User: The target is a NERD domain-containing protein from Verrucomicrobiota.

Target sequence: MVIESIRQFNHAVPFVPYEIHMASGEHYDVPHPDFISISPRGSFVVVIDAKERPHHLNALLIERATLLNGQKRRRLRKRP

Starting antibody Fv, numbered sequentially along each chain: VH: EVTLKESGPALVKPTQTLTLTCTFSGFSFTRSVSGVGWIRQPPGKALEWLANINYNDKKYYNPSLKNRLTISKDTSKNQVVLTMTNMDPVDTATYYCARAMYPFFSVWGQGTMVTVSS VL: DIQMTQSPSSLSASVGDRVTITCLASEDIGYYLAWYQQKPGKAPKLLIYAARLLYSGVPSRFSGSGSGTDYTLTISSLQPEDFATYYCQQSLNGLFTFGGGTKVEIK

Computed backbone of the complex, before any changes:
């Protein structure tokens, strides 16, 4: 699931900023792990934008998360 | 709307301790990931970072000045206080406080000029 | 301490010119870089954070690029209101260092 990729991005050393892309076509930038909180069951996330406005994002509507350096994590990929 | 304002003395004598207060509105330490930082700028010169305090009371100081600096917060008053000991004429500068959204400063105060002279 | 070497220290350009300003970090700082604009007598304003993300309300003629140690601020078409001093700032490990600044003068 994309939420697991977001967890991995948040713990990366060094941290690389990333974008969350919604099914609606909107995106949200995560410049540091302090800008995002994942609900305990992973059903939604809260992203704080650079003006400190909170955005509540339904996890089912997240299409992908893309690292600033161009790497991408897609929602739920089939295993080989 | 986020605003910050610096207050303190305009004139300080050498060896004295400078105390500056940053009073802010539009965010609070209890419901924010924000912090407050202090940056100074001598007349005609570059910006120099002094210290940060985060919402969770984590503190960071410029290593070259850390023996002279103390930063603290009063969450109930939306205030941050910077204390700088043993002031010298080379410390004459405009002092800014700014909202720190690590790793950047999103909104800055207008600054306060502090002159250190006999 | 991480040092930031900013160049040039000043430049003159005409309205409509493409302007580039460079910051060099003494070690790898990743995406822990921001750019600020400061007009005379005013506080700095944030332009770019995370090396390339445009702060809200900043005109799209401003852009940031780079990672590692080499970073660039670009103004694609210089406007009269862009007359200012520009600063880069690194923030790796919770410690902050500003570059020496670049004064942009319009001919």

Reply: All structures and binding changes here are computational predictions, unconfirmed by measurement.

User: What does VL R52G do?

Reply: This CDR-L2 arginine rests against target L68. The swap is expected to reduce affinity. The variant cannot be placed reliably, but glycine presumably gives up that contact and loosens the loop. The starting design remains the template.

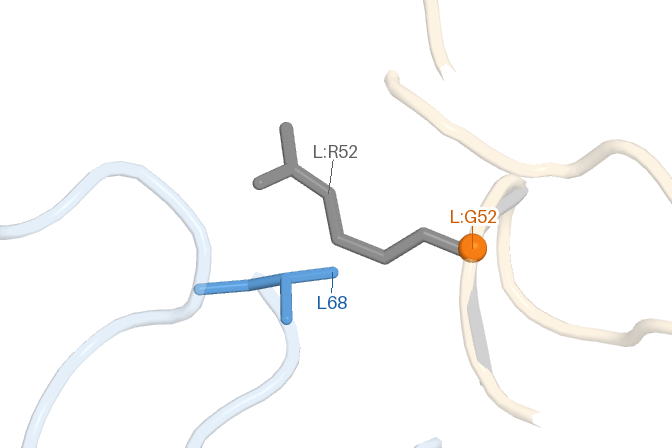
VL R52G near target L68, overlaid on the template's pose, with the old side chain gray, the new orange and the target blue. Here and below, any dashes link polar atoms that lie close in one sampled model; the description keeps to bonds found in a majority of the models.

User: What about VH V33R with VL Y49W?

Reply: VH V33 in CDR-H1 makes a backbone hydrogen bond to target E52, and framework residue VL Y49 touches target P31 and A50. Together the swaps are expected to reduce affinity. The new geometry is uncertain; either larger side chain might crowd the interface.

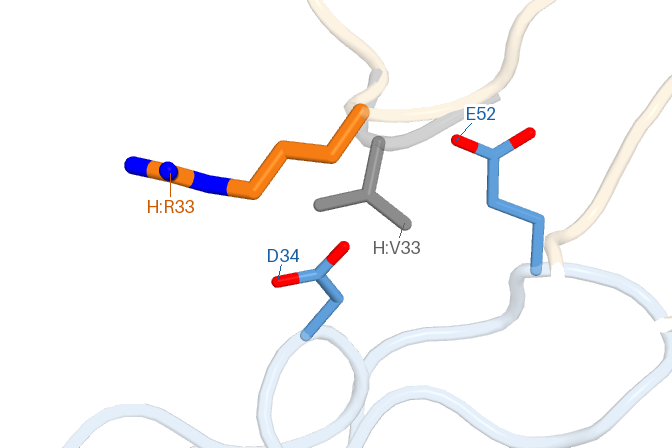
VH V33R near target D34 and E52, overlaid on the template's pose.

User: And VH M101L?

Reply: This CDR-H3 methionine lies against target F35, A50 and E52. Leucine is expected to reduce affinity. No dependable structure emerges, though a branched side chain may fit less well than flexible methionine.

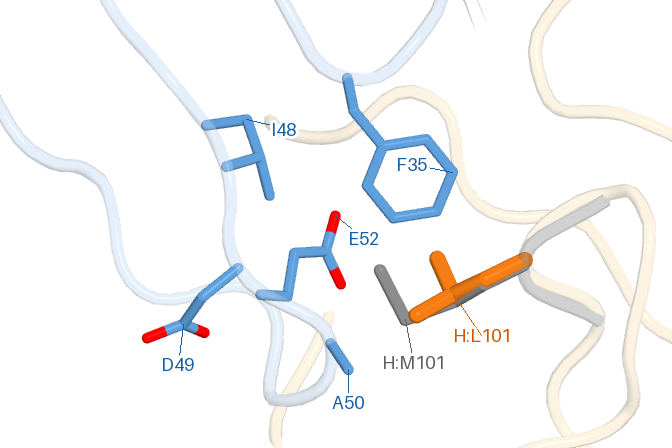
VH M101L near target F35, A50 and E52, overlaid on the template's pose.

User: How does VH P103I fare?

Reply: The proline, also in CDR-H3, touches target H32. This swap is expected to enhance affinity, and the variant becomes the template. Isoleucine reaches both target P31 and H32, while VH Y102 gains contact with target D34 and VL A50 with target P31. The larger nonpolar side chain probably covers this patch more fully.

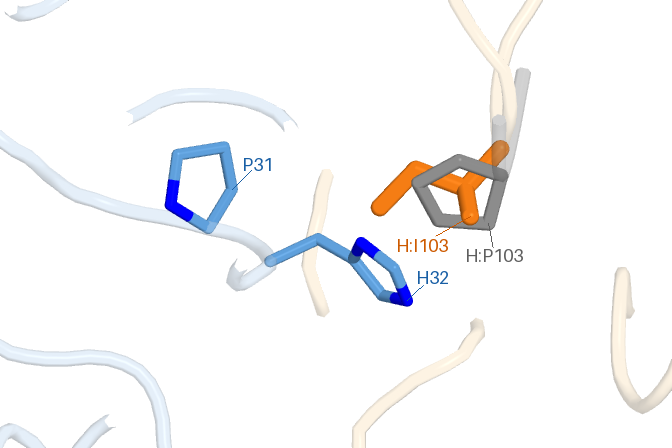
VH P103I beside target P31 and H32.

User: What happens with VL Y49D?

Reply: The tyrosine contacts target P31 and A50. Aspartate is expected to reduce affinity greatly. Its placement is uncertain, but a short, charged group seems a poor substitute for a ring against nonpolar residues.

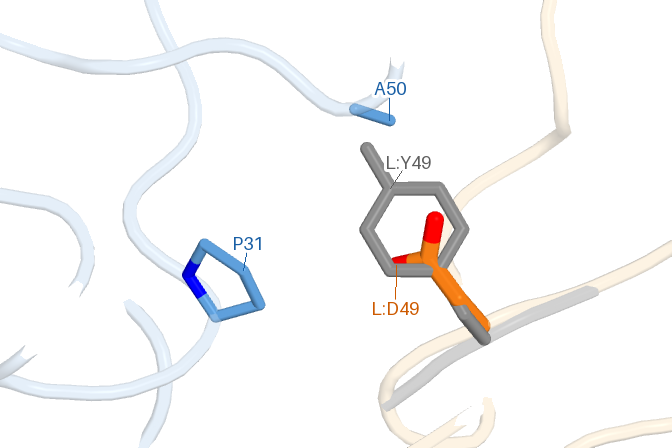
VL Y49D near target P31 and A50, overlaid on the template's pose.

User: And VL R52Q?

Reply: The arginine leans on target L68, and replacing it is expected to reduce affinity sharply. Glutamine only grazes that leucine, suggesting that reach or charge matters. The contacts do not explain why the penalty is so large.

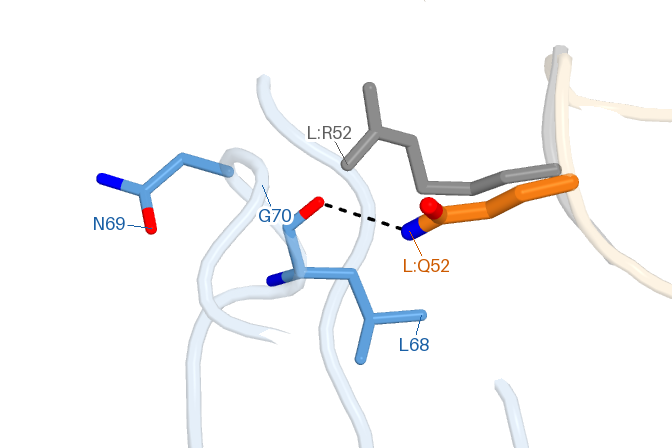
VL R52Q beside target L68, N69 and G70.

User: What does VH Y102K do?

Reply: This CDR-H3 tyrosine touches target H32 and D34. Lysine is expected to enhance affinity greatly and joins VH P103I in the template. It keeps both contacts, adds target F35 and forms a salt bridge with target D34. Its hydrocarbon stem probably preserves packing while its positive tip complements the acid.

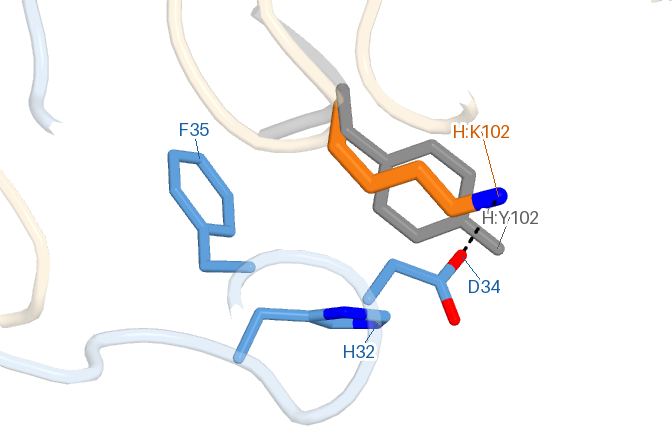
VH Y102K beside target H32, D34 and F35.

User: How about VL Y31Q?

Reply: In the current template, this CDR-L1 tyrosine meets target V16, P17 and N69. The swap is expected to reduce affinity. Glutamine retains only target P17, although VL S56 gains contact with target K51. The broad ring likely spans these target loops better.

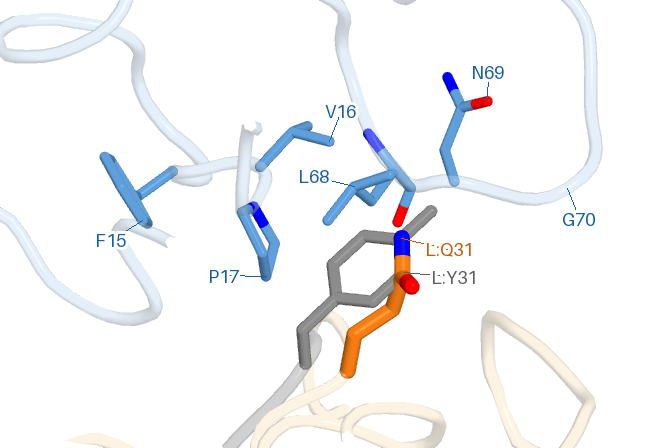
VL Y31Q beside target V16, P17 and N69.

User: What about VH S34G with VH K102L?

Reply: VH S34 in CDR-H1 hydrogen-bonds to target E52, and VH K102 pairs with target D34. This variant is expected to reduce affinity substantially. Leucine keeps the packing but loses the salt bridge, glycine makes no stable contact, and neighboring contacts rearrange. Losing polar partners for both acids is a plausible cause, though the swaps' shares cannot be separated.

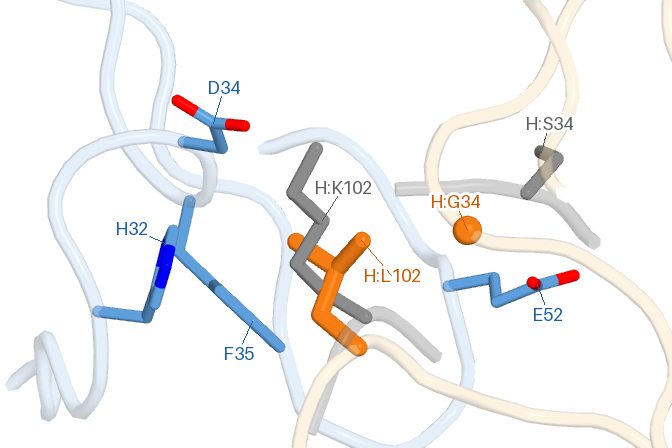
VH S34G and VH K102L with target H32, D34, F35 and E52.

User: And VH M101N?

Reply: Methionine spans target F35, A50 and E52. Asparagine is expected to reduce affinity. It reaches only target F35, probably being too short and polar for this site. VH I103 picks up target F35, but VH R31 and VH S32 lose contacts.

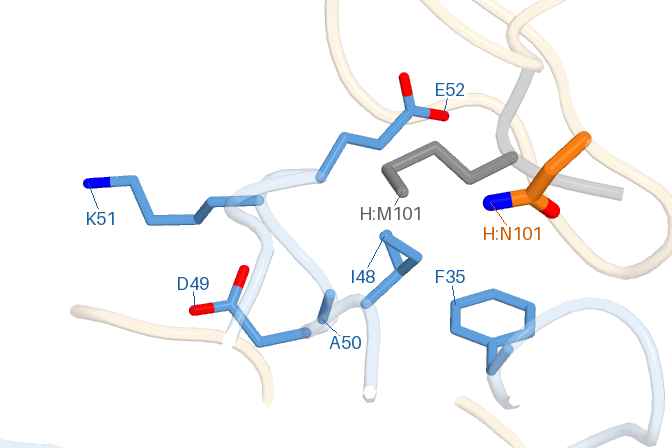
VH M101N beside target F35, A50 and E52.

User: What does VH S28R do?

Reply: This CDR-H1 serine only brushes target E52. Affinity is expected to stay about the same, so the template is kept. VL S56 gains contact with target K51, but the arginine remains peripheral, apparently too distant to form a salt bridge.

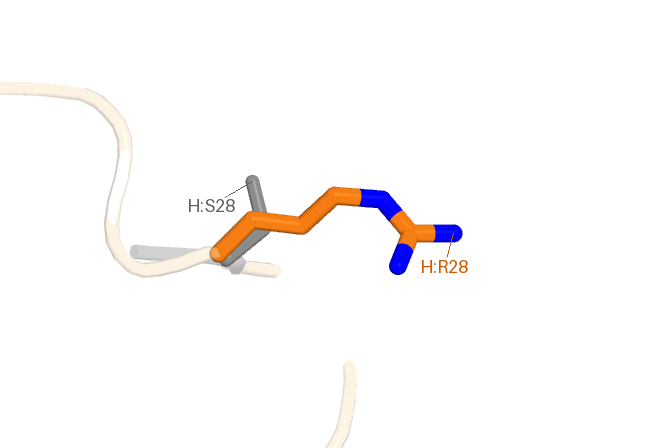
VH S28R, with no target residue close enough to be drawn.

User: How does VL R52N fare?

Reply: The arginine now hydrogen-bonds to the backbone of target L68 and lies against target L68 and K72. The swap is expected to reduce affinity. Asparagine scarcely reaches the leucine. As with glycine and glutamine, the lost length and charge may be responsible.

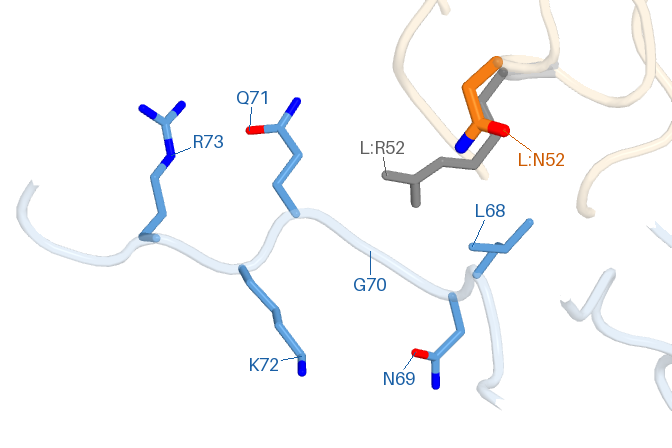
VL R52N beside target residues L68 through R73.

User: What about VH M101V with VH K102M?

Reply: VH M101 contacts target F35, A50 and E52, while VH K102 contacts target H32, D34 and F35. The pair is expected to reduce affinity greatly. There is no trustworthy structure to apportion the effect, but valine has less reach and methionine cannot form the salt bridge.

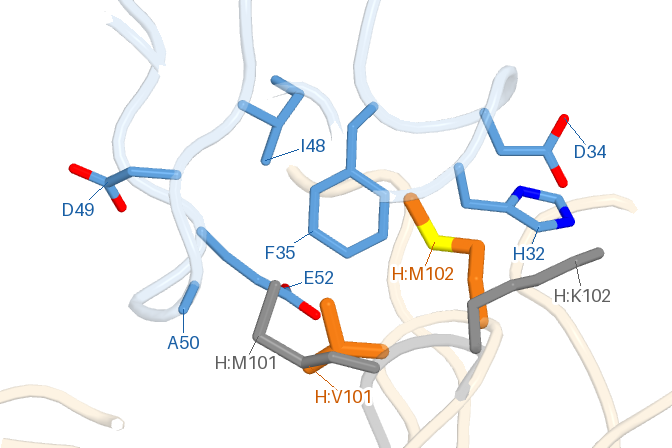
VH M101V and VH K102M with target D34, F35, A50 and E52.

User: And VH I103D?

Reply: Isoleucine covers target P31 and H32. Aspartate is expected to reduce affinity. It only skims target H32; elsewhere, VH V33 loses packing with target E52 and VL L53 gains it with target L68. Together with the proline comparison, this suggests a preference for nonpolar bulk.

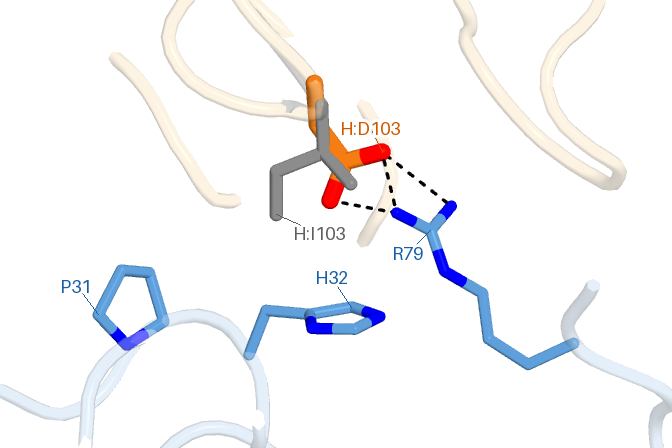
VH I103D with target P31, H32 and R79.

User: What happens with VH K102P and VL Y31R?

Reply: The lysine forms the salt bridge to target D34, and the tyrosine touches target V16, P17 and N69. Swapping both is expected to reduce affinity sharply. The bound arrangement is unclear. Proline removes the charge and may distort CDR-H3, while arginine gives up the aromatic ring; either could contribute.

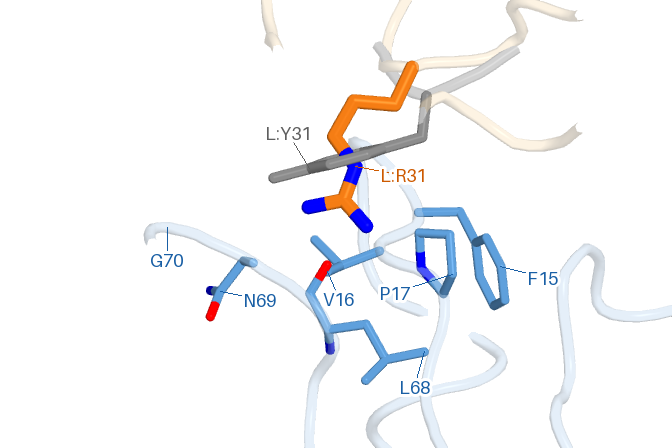
VL Y31R near target V16, P17 and N69, overlaid on the template's pose.

User: How about VH R31N with VH S32K?

Reply: In CDR-H1, VH R31 touches target I48 and P54, and VH S32 hydrogen-bonds to the backbone of target D34. These swaps are expected to enhance affinity, and both enter the template. Asparagine keeps target I48 and hydrogen-bonds to target E52. Lysine lies along target D34 and hydrogen-bonds to target S37 and the backbone of target I36. VL S56 also gains a hydrogen bond to target K51. The richer polar network along the target's strands probably helps, but neither swap can be credited alone.

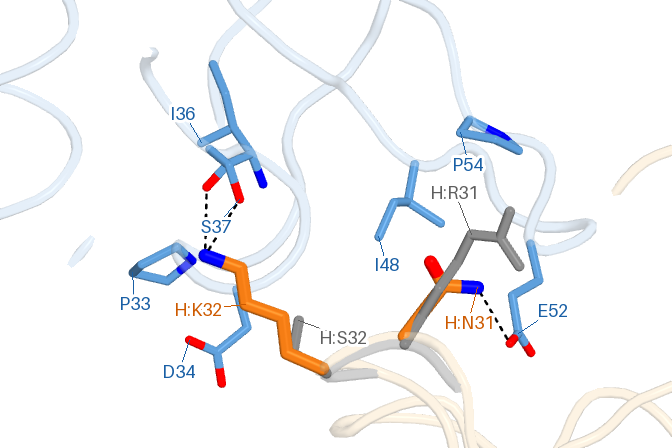
VH R31N and VH S32K with target D34, I36, S37, I48 and E52.

User: Which design ranks highest overall?

Reply: The variant carrying VH R31N, VH S32K, VH Y102K and VH P103I, with VL unchanged. Its interface is confidently predicted, and the combination is expected to enhance affinity greatly over the start.

Its sequence: VH: EVTLKESGPALVKPTQTLTLTCTFSGFSFTNKVSGVGWIRQPPGKALEWLANINYNDKKYYNPSLKNRLTISKDTSKNQVVLTMTNMDPVDTATYYCARAMKIFFSVWGQGTMVTVSS VL: DIQMTQSPSSLSASVGDRVTITCLASEDIGYYLAWYQQKPGKAPKLLIYAARLLYSGVPSRFSGSGSGTDYTLTISSLQPEDFATYYCQQSLNGLFTFGGGTKVEIK

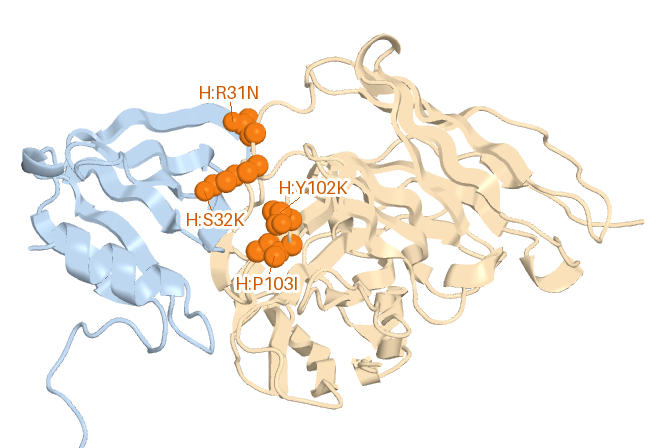
The whole final complex, with the target pale blue, the binder pale orange and the side chains that differ from the start as orange spheres.

User: What does this target want from a binder?

Reply: The predictions favor a CDR-H3 fitted around the target's P31 to F35 stretch: flexible methionine at VH 101, lysine at VH 102 to pair with target D34, and nonpolar isoleucine at VH 103. They also favor VH N31 and VH K32 together for hydrogen bonds to the target's strands. Target E52 has further modelled partners in VH S34 and, through a salt bridge, VH R99.

On the other chain, they favor tyrosines at VL 31 and VL 49, against target P17 and P31 respectively, and a long arginine at VL 52 reaching the backbone around target L68. They disfavor shortening these side chains, placing aspartate against target P31, putting branched or short polar residues at VH 101, and combinations that remove the positive charge facing target D34.